# Mutations in a minibinder against a periplasmic heavy metal sensor

The target was the periplasmic heavy metal sensor of a Flavobacteriales bacterium.

Target sequence, possibly a single domain: MKNILKSVVASLMLITALGMHAQEGVELTKVHPDIAKYTELYELSEEQVEELTTIYSETTEKGTKVEEQMKVTQLKHRETIKSATPSERQKMKSEVDALAQERQKIKMEREQRMLSILNEEQLAIHKRSQAKQSSTLRKEAVKAPE

Starting binder: DDDDDEEDDEAFKSRIRKKIALLKKVKKESPEEAEKLLDKILAEIVENAPSPMAYMEVFQEALAAQ

The predicted pose of the binder on its target:
Amino acid sequence: MKNILKSVVASLMLITALGMHAQEGVELTKVHPDIAKYTELYELSEEQVEELTTIYSETTEKGTKVEEQMKVTQLKHRETIKSATPSERQKMKSEVDALAQERQKIKMEREQRMLSILNEEQLAIHKRSQAKQSSTLRKEAVKAPE
Amino acid sequence: DDDDDEEDDEAFKSRIRKKIALLKKVKKESPEEAEKLLDKILAEIVENAPSPMAYMEVFQEALAAQ
């Protein structure tokens, strides 16, 4: 499984690099496996696929910036953690919490923007899919003895 | 075990979460020893997290446990 994903990612990165530099009309099959999944599930139109691709591109860019900030934060904490006072550790926690909140906001933005491009029939499919997921999770939780 | 070459995010988080569970037990018996253990856990997280996302998750969890 991991080897298959690495091959797919390598192929997509190569295509993206060439397409991005040559044309702005890069093939839509590249960006994210979720787009292919949602296209099939909701039977998205070509215009909806283009809109979803833009949503994913923009939110991926935001997510990448948060990951870069978290890496910088981790490196800063690495230099100071051994000598950190309890007050300094609380500050470190606040810094991590702020980035985690930003990541959650990006996740919520992606979902809300995706839902906004769906028509009524597609949204009904989404709601049924979510209800089925919730029922499955509830059944798994009930299997644990009380 | 000796699978360090393949410790991905999930394996790392699982290993740290076991240490956090131990921290919670030690905290009930000796706050001083719990503080020493927390220092080691935090240092390990900062030094060894395989990704920024794994770092974020278990760093938050460790500090919430103190």

Every structure, gain, loss and tie described here was computed rather than measured.

## Glutamate 47 to aspartate, phenylalanine 59 to tyrosine

These mutations sharply decreased predicted affinity. Glu47, in binder helix 2, had rested against target Arg78, and Phe59, in helix 3, against target Met92 and Val96. A hydroxyl may suit that nonpolar patch poorly, but the candidate gave no reliable complex to inspect.

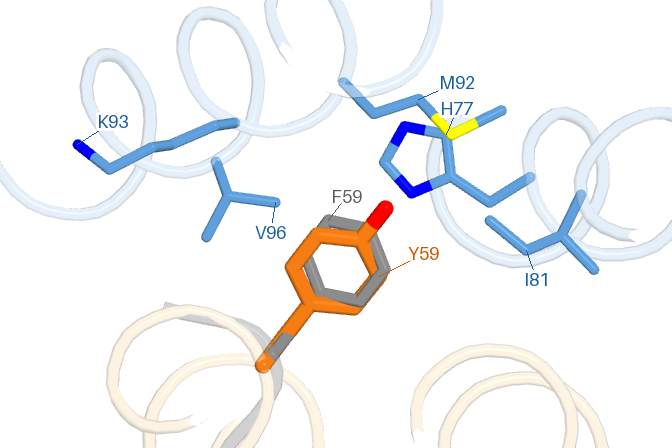
Phenylalanine 59 to tyrosine, with the old side chain gray, the new one orange, and target residues including Met92 and Val96 blue. These views use one predicted model apiece and draw its polar contacts as dashes; only those that persist from model to model count as bonds in the text.

## Valine 46 to threonine, glutamine 60 to glutamate

This candidate was a far poorer predicted binder and could not be placed with confidence. Binder Val46 had packed against target His77 and Arg78, while Gln60 had hydrogen-bonded to target Asp97. Threonine added polarity at a packing site, and glutamate may have repelled the aspartate.

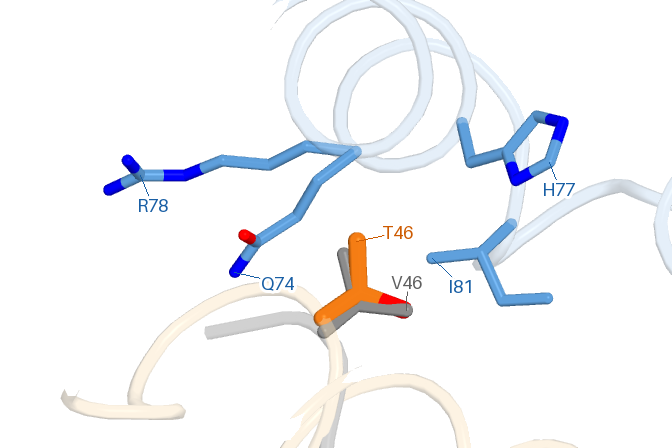
Valine 46 to threonine, with target Gln74, His77, Arg78 and Ile81.

## Glutamate 35 to arginine, aspartate 39 to leucine, alanine 49 to glutamate

A large predicted loss followed. Both helix 2 acids had formed salt bridges with target Arg89, whereas the binder's loop residue Ala49 had only grazed target Gln74. Arg35 may have repelled the target arginine, though the binding geometry was too uncertain to tell.

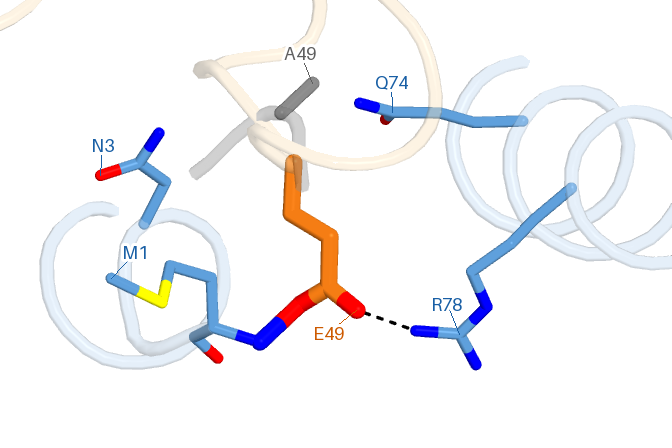
Alanine 49 to glutamate, with target residues including Gln74 and Arg78.

## Methionine 53 to isoleucine, glutamine 60 to arginine

Predicted affinity increased, and this candidate replaced the starting binder as the working design. Ile53 kept methionine's contacts with target Glu67 and Arg103. Arg60 turned the hydrogen bond to target Asp97 into a salt bridge and reached Ala100 as well as Val96. Charge pairing was the likelier cause, although neither mutation was tried alone.

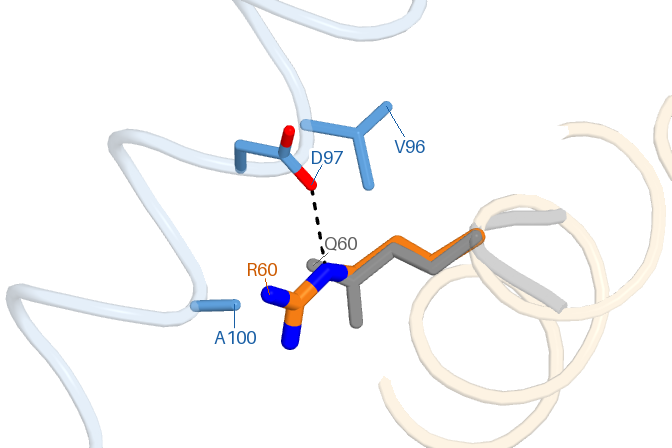
Glutamine 60 to arginine, with target Val96, Asp97 and Ala100.

## Alanine 49 to arginine, proline 52 to histidine

The candidate was predicted to bind much worse, and no dependable arrangement emerged. Pro52, early in binder helix 3, had sat against target Met70 and Lys71. Larger side chains here and in the preceding loop may have disturbed the turn between the helices.

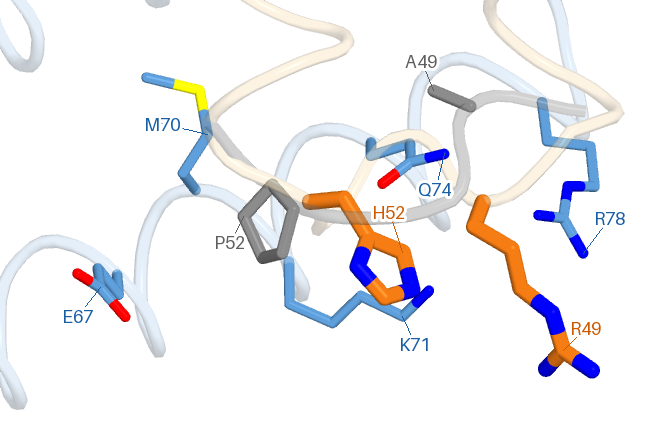
Proline 52 to histidine and alanine 49 to arginine, overlaid on the earlier pose beside target Met70, Lys71 and Gln74.

## Glutamate 47 to arginine, arginine 60 to valine

By the score, this pair was far inferior. The binder shifted, and neither new residue held a stable contact, so position 47 lost its packing and backbone hydrogen bond with target Arg78, and position 60 its bridge to target Asp97. Repulsion between arginines may have contributed.

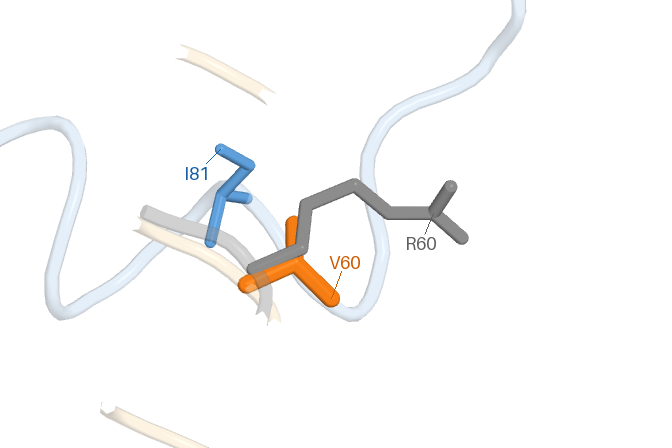
Arginine 60 to valine, with the old binder overlaid on the new pose and target Ile81 drawn.

## Alanine 43 to tryptophan, leucine 63 to aspartate

Predicted affinity decreased. In helix 2, Trp43 lay against target Ile81 and Lys82, which alanine had scarcely reached. In helix 3, Asp63 kept leucine's contact with target Lys93 and added a salt bridge. However, binder Tyr55 and Arg60 lost packing against target Val96 and Asp97, respectively. Stripping water from the new carboxylate may have cost more than its bridge returned.

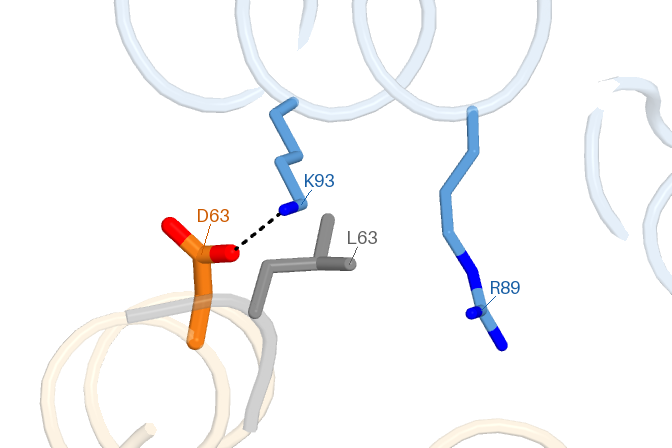
Leucine 63 to aspartate, with target Arg89 and Lys93.

## Alanine 43 to aspartate, methionine 56 to valine, alanine 65 to valine

These mutations brought a predicted gain and all entered the working design. Asp43 settled against target Lys82, a plausible charge match. Val56 retained target Met70, Val96 and Ala100 but gave up Arg103, and Val65 made no lasting contact. Binder Glu47 lost its backbone hydrogen bond, and Tyr55 its contact with target Met70, so contacts alone did not explain the gain.

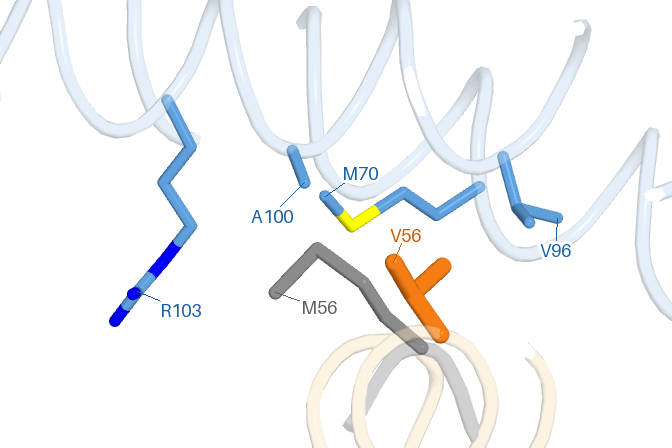
Methionine 56 to valine, with target Met70, Val96, Ala100 and Arg103.

## Aspartate 43 to tyrosine, isoleucine 53 to leucine, phenylalanine 59 to tyrosine

The result was a much poorer predicted binder. Tyr43 added target Ile81, but Leu53 lost target Glu67, and Tyr59 exchanged target Ile81 and Met92 for Lys93. This second large loss involving Tyr59 suggested, without isolating it, that the patch preferred a wholly nonpolar ring.

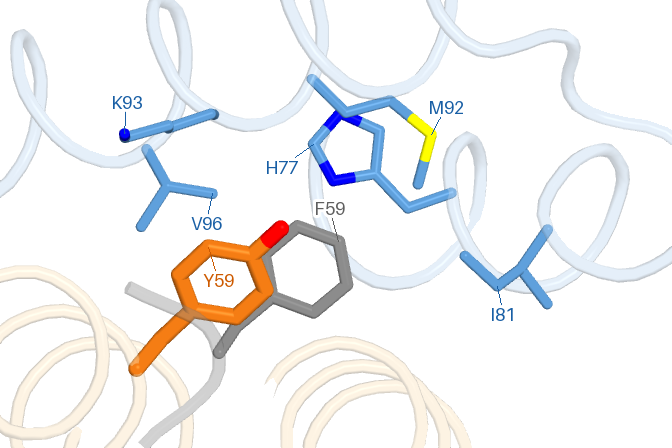
Phenylalanine 59 to tyrosine, with target Ile81, Met92, Lys93 and Val96.

## Leucine 42 to valine, arginine 60 to asparagine

Shortening both side chains produced a predicted loss. In helix 2, Val42 lost leucine's contact with target Ile81 and only brushed Arg89. Asn60 kept just target Ala100, forfeiting the salt bridge. Binder Asp43 and Phe59 also parted from target Lys82 and Ile81, respectively.

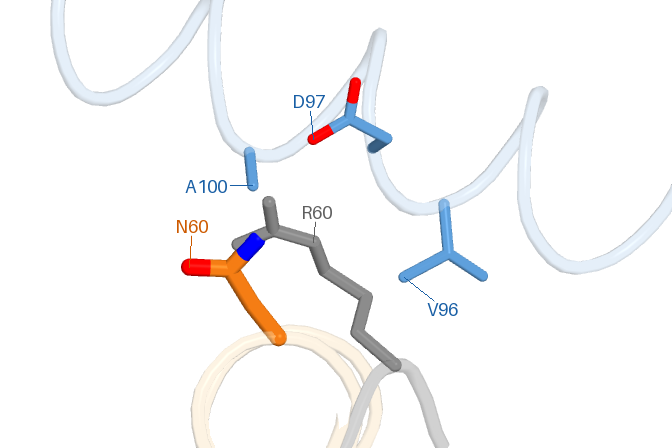
Arginine 60 to asparagine, with target Val96, Asp97 and Ala100.

## Glutamate 35 to asparagine, tyrosine 55 to phenylalanine, arginine 60 to glutamate

Predicted affinity decreased steeply. Position 35 had no persistent contact in either design. Phe55 gained target Thr73 but lacked tyrosine's hydrogen bond to His77, and Glu60 lost the bridge to target Asp97, which it probably repelled. The binder moved, separating Leu42 from target Arg89 and Phe59 from target Met92.

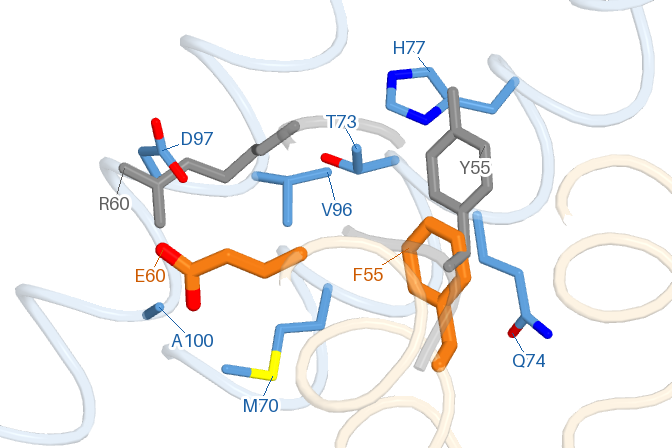
Tyrosine 55 to phenylalanine and arginine 60 to glutamate, with target Thr73, His77 and Asp97.

## Alanine 49 to leucine, valine 56 to leucine

This candidate was inferior by the score. Leu49 packed against target Gln74 and Leu75, Leu56 added target Leu99, and binder Pro50 gained a backbone hydrogen bond to target Gln74. Although Ile53 lost target Glu67, the contacts offered no clear explanation.

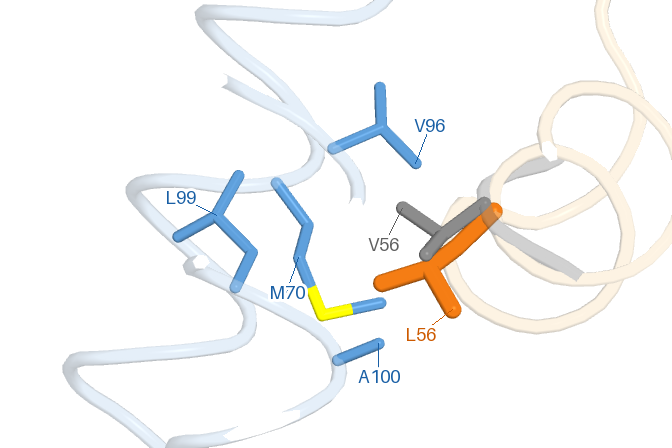
Valine 56 to leucine, with target Met70, Val96, Leu99 and Ala100.

## Aspartate 39 to methionine, tyrosine 55 to phenylalanine

The pair made a better predicted binder, which became the working design. Met39 traded a salt bridge with target Arg89 for packing against Lys82 and Arg89, whose long carbon chains can accommodate nonpolar neighbors. Phe55 left target His77, kept Gln74 and gained Thr73 and Val96.

Binder Val46 and Phe59 now met target His77, and Leu63 reached target Met92, though Leu42 lost target Arg89. Broader packing apparently outweighed the lost polar bonds.

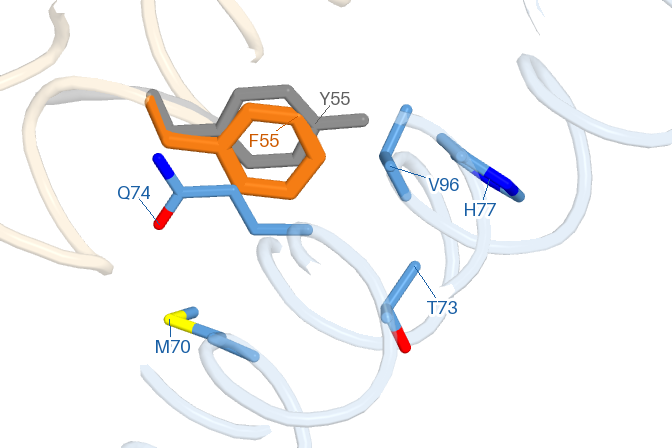
Tyrosine 55 to phenylalanine, with target Thr73, Gln74, His77 and Val96.

## Phenylalanine 55 to tyrosine, arginine 60 to glutamine

With these starting residues restored, the candidate was predicted to bind worse. Hydrogen bonds to target His77 and Asp97 returned, but the salt bridge at position 60 disappeared, as did binder Val46's packing against the histidine. Either reversal could have been responsible.

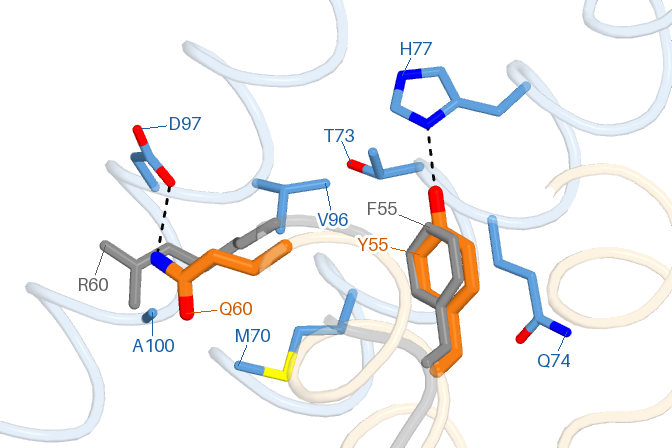
Phenylalanine 55 to tyrosine and arginine 60 to glutamine, with target His77, Val96 and Asp97.

## Isoleucine 53 to alanine, arginine 60 to isoleucine

The outcome was a predicted loss. Ala53 lost target Glu67 and hardly reached Arg103. Ile60 still touched target Val96 and Asp97 but had no charge to pair with the acid, and binder Leu63 slipped from target Met92.

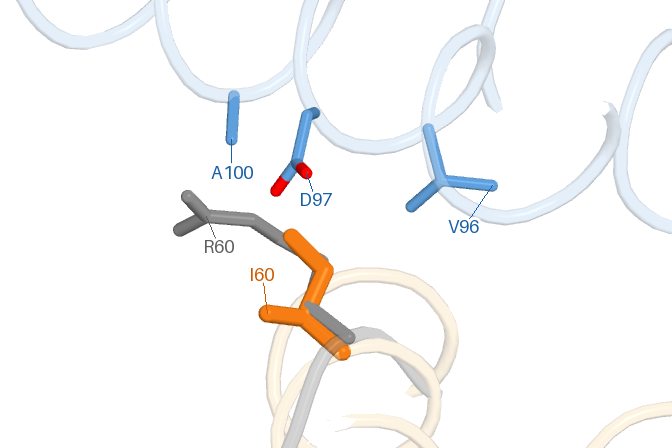
Arginine 60 to isoleucine, with target Val96, Asp97 and Ala100.

## Isoleucine 53 to valine, glutamate 57 to arginine

Predicted affinity was essentially unchanged, so the working design stood. Val53 preserved the contacts with target Glu67 and Arg103. Further along helix 3, Glu57 had only skimmed that arginine, and Arg57 found no stable partner. Binder Val56 lost target Ala100 without evident net cost.

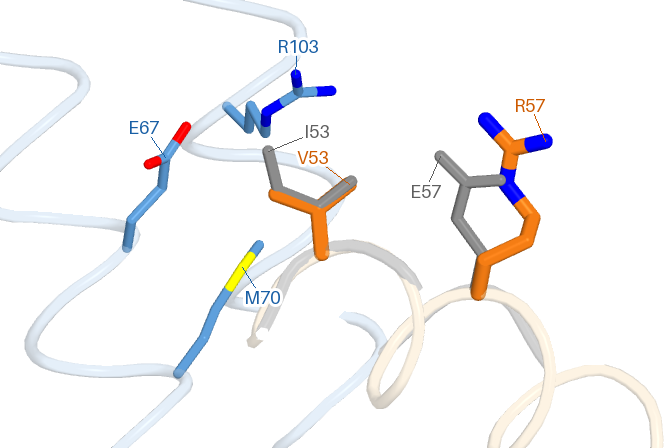
Isoleucine 53 to valine and glutamate 57 to arginine, with target Glu67, Met70 and Arg103.

## The final design and the target's preferences

The best design, a far better predicted binder than the start, carried the new residues Met39, Asp43, Ile53, Phe55, Val56, Arg60 and Val65. Its interface was modelled with confidence.

Final binder: DDDDDEEDDEAFKSRIRKKIALLKKVKKESPEEAEKLLMKILDEIVENAPSPIAFVEVFREALAVQ

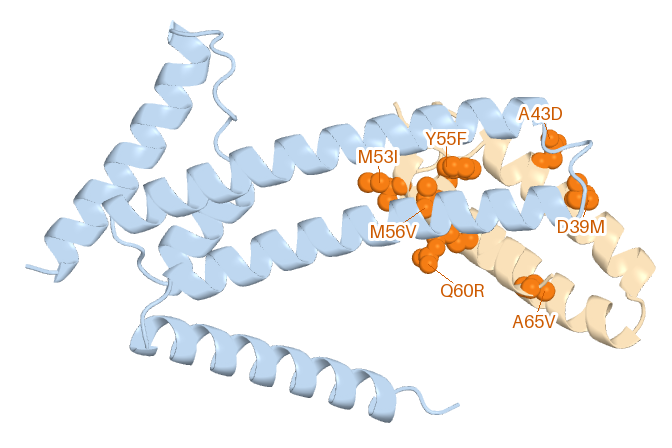
The final complex, with the target pale blue, the binder pale orange and the mutated side chains as orange spheres.

The predictions favored a nonpolar face on binder helix 3: Pro52, a branched isoleucine or valine at 53, phenylalanines at 55 and 59, a compact Val56, and Leu63. Together these covered a surface including target Met70, Ile81, Met92 and Val96. Beside them, Arg60 paired with target Asp97, and every candidate that removed it fared worse, though always alongside other mutations.

On helix 2, the favored residues were Met39, Leu42 and Val46 for packing, with the valine's backbone hydrogen-bonded to target Gln74 and Arg78. Acids at 35, 43 and 47 faced target Arg89, Lys82 and Arg78, respectively.

With the caution that all mutations came in groups, the predictions argued against acids at 60 or 63, hydroxyls at 46 or 59, arginine at 35 or 47, and larger side chains at 49 or 52.